# Nanobody substitutions against a DNA ligase BRCT domain

The only tryptophan in the BRCT domain of *Nautilia profundicola* DNA ligase lies in a helix near the end of the chain. That helix, the tail after it, a methionine-bearing helix and the N-terminal loop made up the site for a nanobody (VHH) binder. Every structure and binding outcome here was computed; none was measured.

Target sequence: VQKTPFTGKTVVLTGTMSKPRSEIKKMLEDMGAKVSSSVSKKTDFVIYGEDAGSKYDKAKKLGVNLLSEDDMWKMLKEGK

Starting nanobody: EVQLVESGGGLVQAGGSLRLSCVASGITIANAFMAWYRQPPGNERDWVATIYLTLKLYADSVKGRFTVSRDNAKNTLYLQMNSLEPEDTATYYCWDYANDIWGQGTLVTVSS

The two are predicted to dock like this:
Amino acid sequence: VQKTPFTGKTVVLTGTMSKPRSEIKKMLEDMGAKVSSSVSKKTDFVIYGEDAGSKYDKAKKLGVNLLSEDDMWKMLKEGK
Amino acid sequence: EVQLVESGGGLVQAGGSLRLSCVASGITIANAFMAWYRQPPGNERDWVATIYLTLKLYADSVKGRFTVSRDNAKNTLYLQMNSLEPEDTATYYCWDYANDIWGQGTLVTVSS
């Protein structure tokens, strides 16, 4: 499987995004990401939209990388 | 060795169309994460389009006018450019994410 920016990554989605979160989940899973419902120290990214809640706070507490939805789209455009 | 070779550039009048090709060797493009970029004269490279499986993304400036596609049998990535504007004048590059390899570029000049 050829590599993408999200291949092999564990991600959590939170907050309101520009598309339904189920659609974003499927896109990321097609790239070989694991989309989890809970944040842990093994989470590579928490991707957040508007009005992000406790998962955003948990990511900050655990030191997990936080990406805005715009940052996610930039990684898909530019690969970084 | 991975190589990408762009072609199809040239001089075209505003409103015209061109199709760019990017022929790949050393990789199979069917499941590659690839993009088109362009570099206007004297400017930085700008992202144009990304393709991965069924995912296709476009810069706002080209959305609705440009279409990225591929022909897996020919191992070739395409950029169909319609309704060209002078602002589309640039050297166009294809890029392979996994190997961080660029083609040499193909020049597109759009005259008014």

Numbering runs sequentially along each chain and follows no antibody scheme. Each variant was built on the baseline, the best design up to that point, and compared with it.

## Y52→T

Y52→T was predicted to be highly unfavorable for binding. In CDR2, the tyrosine had packed against target T4 and M31, bridging the N-terminal loop and a helix. With threonine, no reliable bound arrangement emerged. The short, branched side chain probably could not span that gap.

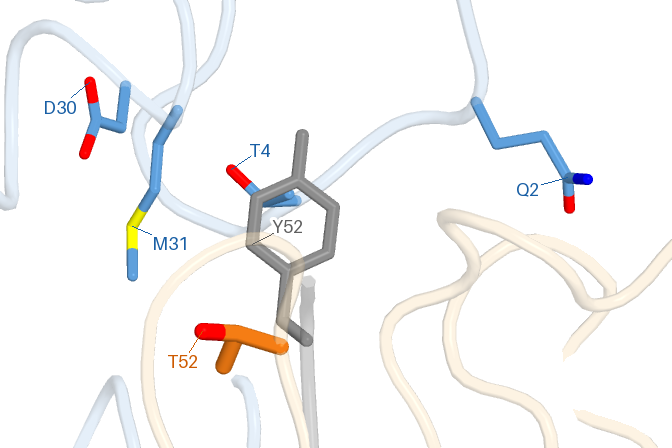
Y52→T, overlaid on the earlier pose, is shown near target T4, D30 and M31, with the old side chain gray, the new one orange and target residues blue. Here and below, any dashes link polar atoms that lie close in one sampled model; the discussion ignores those that don't recur across predictions.

## F33→Y

The binder bearing F33→Y outperformed the baseline in the prediction. This CDR1 phenylalanine had rested against target T4, P5 and L76. Tyrosine still packed on T4 and P5, reached M31 and G79, and hydrogen-bonded to the backbone of M75 and L76. Helix ends often expose backbone carbonyls, so the added hydroxyl probably found partners while the ring preserved nonpolar packing. Y33 was carried forward.

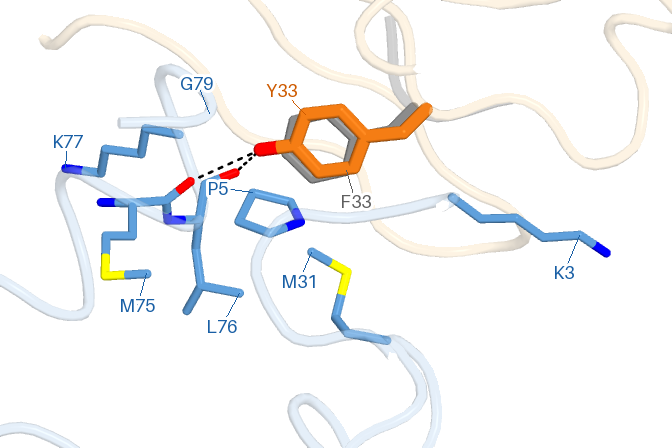
F33→Y is shown with target P5, M31, M75, L76, K77 and G79.

## Y97→Q

In the Y97→Q variant, the binder's modelled hold on the target was much weaker. The CDR3 tyrosine had lain against target K3, T4, P5 and G79, touching both ends of the chain. The glutamine variant could not be placed with confidence, which suggested that a flexible amide was a poor stand-in for a broad ring.

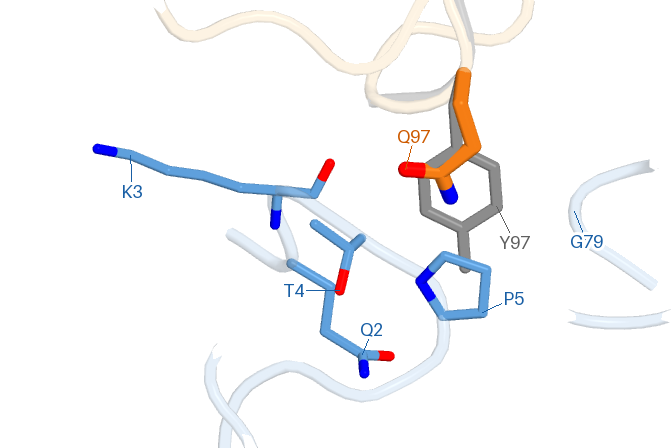
Y97→Q, overlaid on the earlier pose, is shown with target K3, T4, P5 and G79.

## N31→L

The computed effect of N31→L was weaker binding. In the baseline, this CDR1 asparagine only grazed target K3. Leucine only grazed Q2, while binder A98 picked up packing on K3. These small changes did not explain the loss, and N31 stayed.

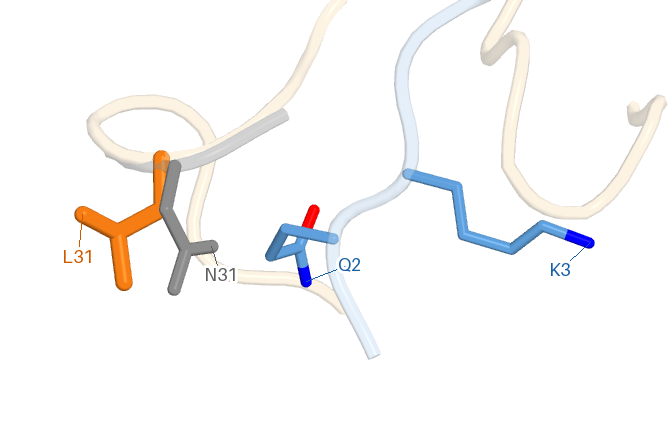
N31→L is shown beside target Q2 and K3.

## L57→F

Introducing L57→F into the binder greatly increased its predicted affinity. The CDR2 leucine had packed on target L76 and K77, and phenylalanine extended that contact to M27 and M31. Methionine's polarizable sulfur pairs well with aromatic rings, and the larger side chain probably filled the space between the helices more completely.

Elsewhere in the binder, Y33 traded its hydrogen bond to the target M75 backbone for one to K77, Y37 gained packing on K80, and L55 drew back from M27. F57 joined the baseline.

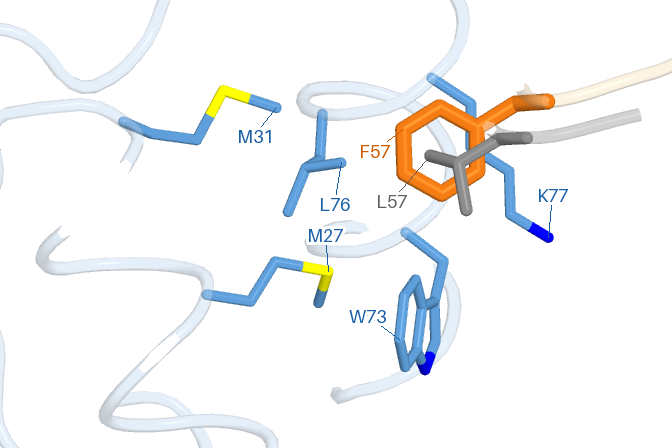
L57→F is shown among target M27, M31, W73, L76 and K77.

## Y97→V

The predicted affinity of the Y97→V variant came out far behind the baseline. Valine gave up the tyrosine's packing on target K3, T4 and P5 and merely brushed E78 and G79. Binder Y33 also lost M31 and its hydrogen bonds to the K77 and G79 backbone, while CDR1 made new contacts with V1 and Q2. A small hydrophobic group apparently could not keep the interface seated as the ring had.

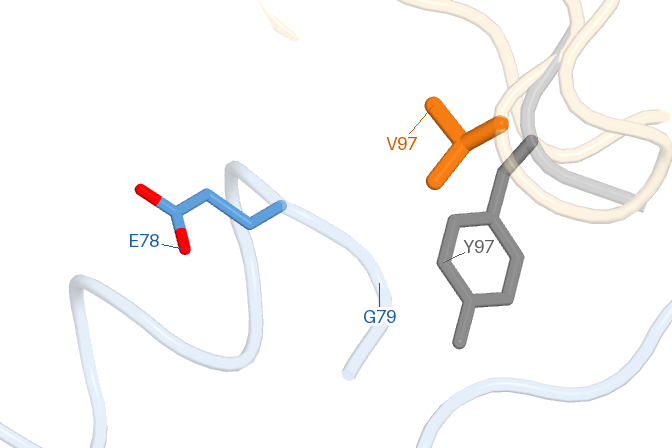
Y97→V is shown near target E78 and G79, with the old binder overlaid on the new pose.

## A98→Q

A98→Q was computed to be roughly neutral for binding. The CDR3 alanine had scarcely reached target K3. Glutamine packed on Q2 and K3 and hydrogen-bonded to the K3 backbone, and binder L55 regained M27. Contacts with a probably mobile terminus may have repaid little more than the cost of ordering and desolvating the side chain. A98 was retained.

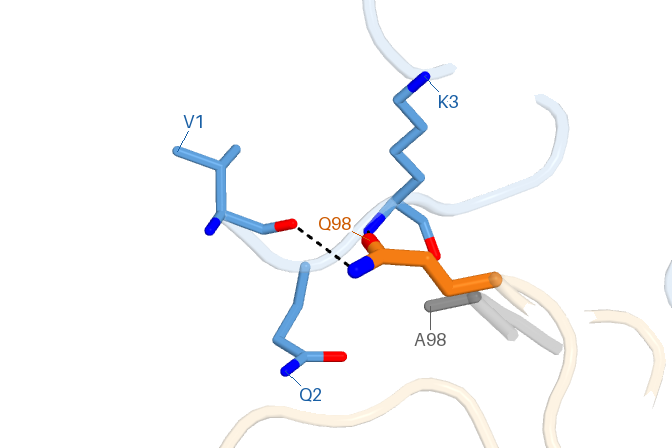
A98→Q is shown with target V1, Q2 and K3.

## Y97→N

The binder bearing Y97→N was predicted to fall well short of the baseline. The tyrosine's contacts with target K3, T4, P5 and G79 gave way to a complex with no dependable pose. Together with glutamine and valine, asparagine pointed to a need for a large, flat side chain here.

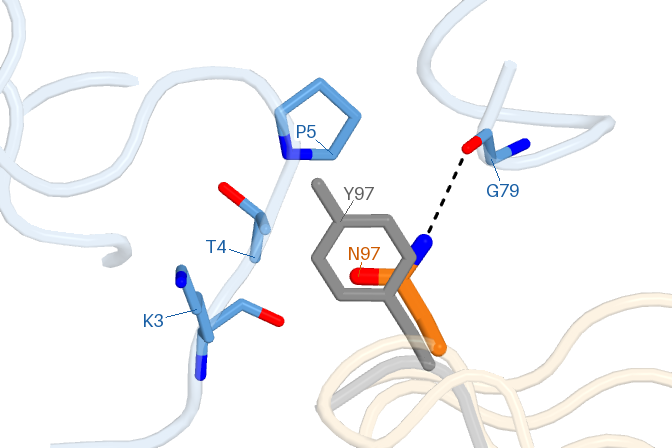
Y97→N is shown with target K3, T4, P5 and G79.

## N31→P

In the N31→P variant, the modelled hold on the target was essentially unchanged. Asparagine now made only a glancing contact with target Q2, and proline made no persistent contact. The asparagine side chain therefore seemed dispensable, which left the earlier leucine result unexplained. The substitution was not kept.

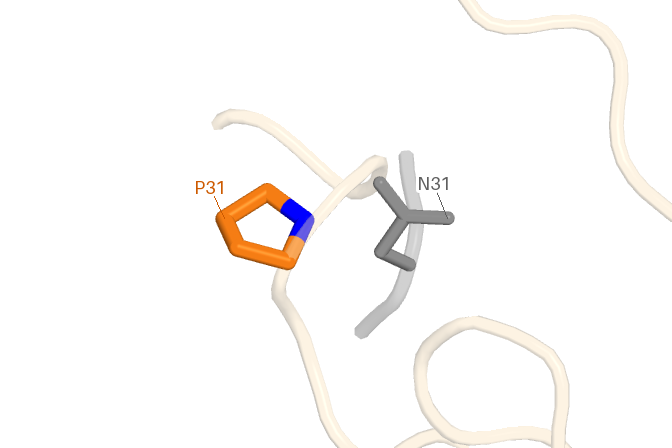
N31→P is shown with no target residue close enough to be drawn.

## L55→Y

The expected effect of L55→Y was stronger binding. This CDR2 leucine had only skimmed target M27 and M31. Tyrosine packed on M27 and D30 and hydrogen-bonded to D30. Firmer contact with this helix was a plausible cause, although the ring's share could not be separated from the hydroxyl's. Y55 entered the baseline.

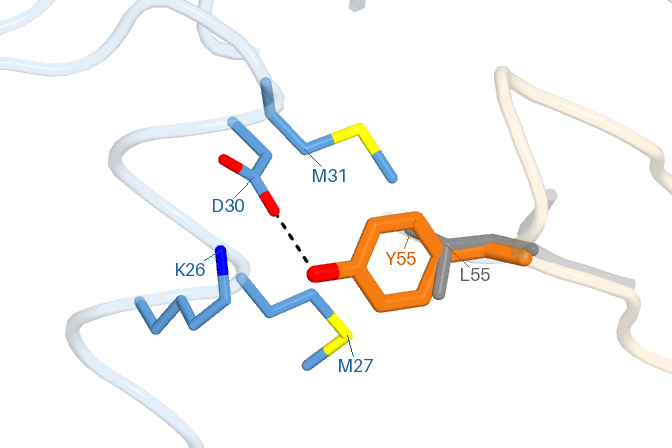
L55→Y is shown against target K26, M27, D30 and M31.

## F57→L

Introducing F57→L, a reversion, decreased the predicted affinity. Leucine kept target L76 and K77 but no longer reached M27, and binder Y37 lost its packing on K80. This supported the inference that the ring helped by spanning both helices, even with Y55 nearby. F57 remained.

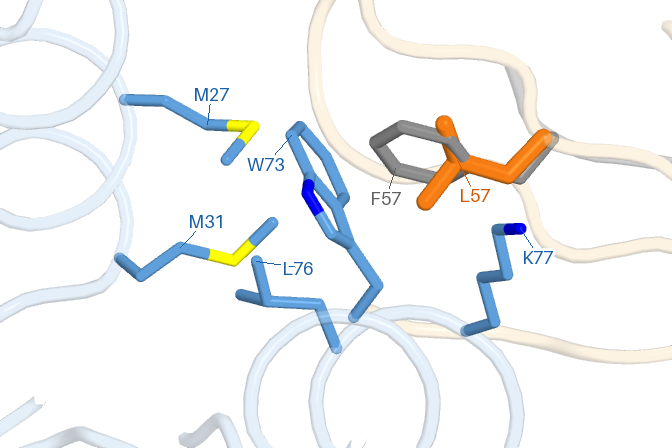
F57→L is shown among target M27, M31, W73, L76 and K77.

## Y55→V

The computed affinity of the Y55→V variant came out behind the baseline. Valine made no lasting contact where tyrosine had engaged target M27 and D30, and binder Y52 lost a hydrogen bond to the D30 backbone. New CDR1 contacts with V1 and Q2 did not compensate. Valine was probably too short to reach the helix.

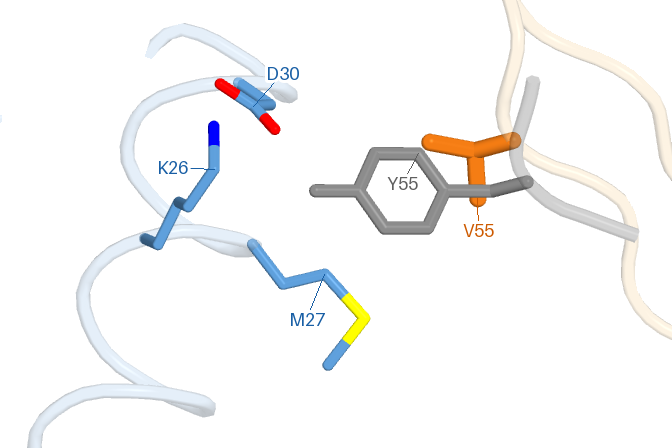
Y55→V is shown near target K26, M27 and D30.

## Y33→R

Y33→R was predicted to be very unfavorable for binding. Arginine still hydrogen-bonded to the target backbone, at M75, L76 and G79, and its own backbone bonded to Q2. However, the tyrosine's packing on T4, P5, M31, L76 and G79 disappeared. Neighboring binder residues shifted too, with F57 moving from target L76 to W73 and W95 from G79 to K80. Hydrogen bonds apparently could not make up for the ring, and a charge may have been costly in this largely nonpolar pocket.

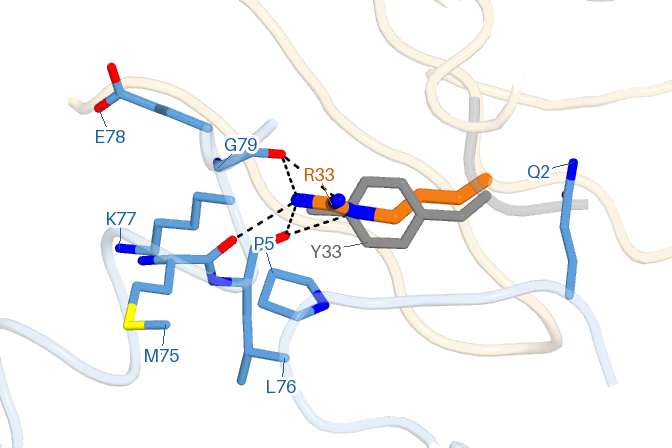
Y33→R is shown with target Q2, P5, M75, L76, K77, E78 and G79.

## Y52→N

The binder bearing Y52→N underperformed the baseline in the modelling. Asparagine kept target M31 but lost T4 and the hydrogen bond to the D30 backbone. Binder Y33 also lost M31 and its bond to the K77 backbone, and new contacts such as binder L53 on target D30 did not offset this. Like threonine, asparagine seemed too small to bridge loop and helix.

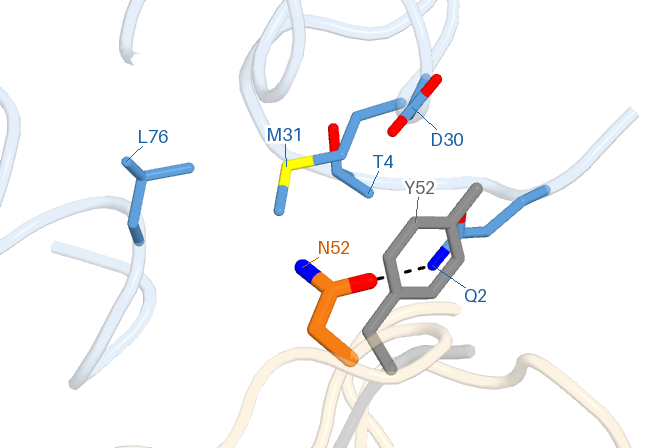
Y52→N is shown with target Q2, T4, D30, M31 and L76.

## A30→D

In the A30→D variant, the predicted hold on the target was about the same. Both residues hydrogen-bonded to target Q2 through the CDR1 backbone, which probably explained why the side chain mattered little. A30 stayed.

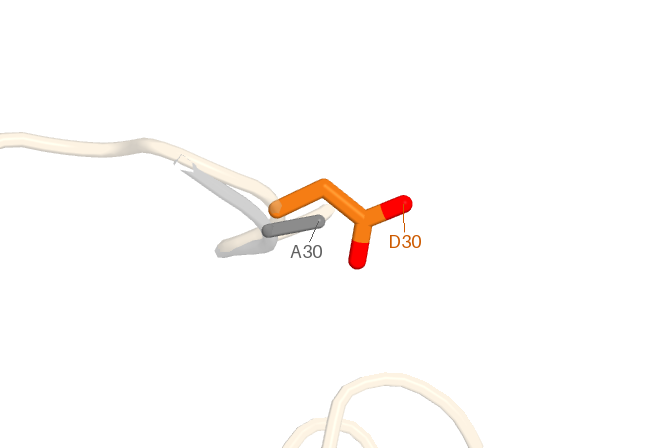
A30→D is shown with no target residue near enough to be drawn.

## Y55→I

Y55→I was expected to make binding neither stronger nor weaker. Isoleucine packed on target M27 and M31, giving up the tyrosine's contacts with D30, and binder Y52 lost its bond to the D30 backbone. Meanwhile, binder F57 gained M31, W95 gained K80 and Y97 gained Q2.

The hydrogen bond to D30 thus appeared replaceable. Tyrosine and isoleucine both packed on M27, whereas leucine had skimmed it and valine had missed it. The contacts did not reveal why isoleucine sat better than its isomer. Y55 was retained.

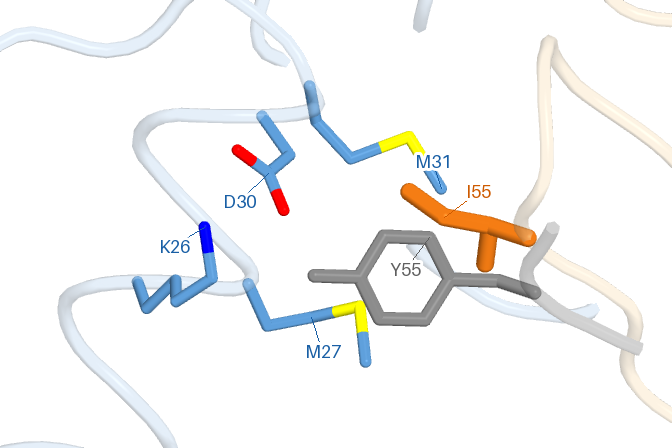
Y55→I is shown against target K26, M27, D30 and M31.

## What the predictions favored

The best design combined F33→Y, L57→F and L55→Y. It had a confidently modelled interface and was predicted to bind far better than the starting nanobody.

Final nanobody: EVQLVESGGGLVQAGGSLRLSCVASGITIANAYMAWYRQPPGNERDWVATIYLTYKFYADSVKGRFTVSRDNAKNTLYLQMNSLEPEDTATYYCWDYANDIWGQGTLVTVSS

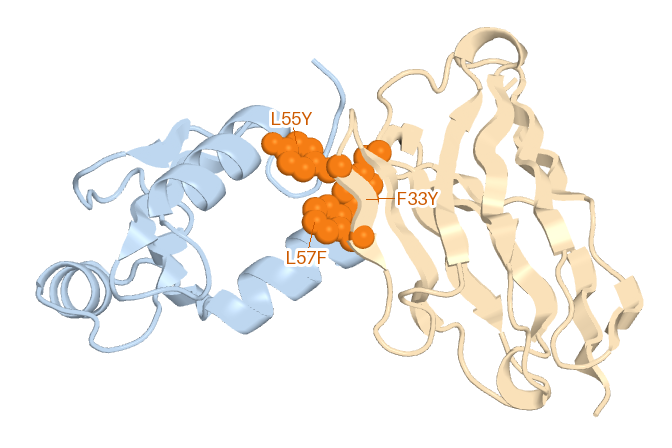
The final complex is shown with the target pale blue, the binder pale orange and the side chains that differ from the start as orange spheres.

The predictions favored aromatic side chains across the site. Binder position 33 did best with tyrosine, which packed around target T4, P5 and M31 while hydrogen-bonding to the backbone at L76, K77 and G79. Y97 covered K3 through P5 and G79, Y52 bridged T4 and M31, and F57 linked M27 to L76 and K77. Position 55 called for firm packing on M27, from either tyrosine or isoleucine. Binder Y37, W47, T50 and W95 also met the target's C-terminal stretch but were never varied.

The substitutions tried at binder positions 30, 31 and 98, near the target's N-terminus, brought no predicted gain. The models argued against smaller, nonaromatic residues at 52 and 97, arginine at 33, valine at 55, and leucine at 31, 55 or 57. Above all, they disfavored giving up ring packing at the center of the site, even where hydrogen bonds remained.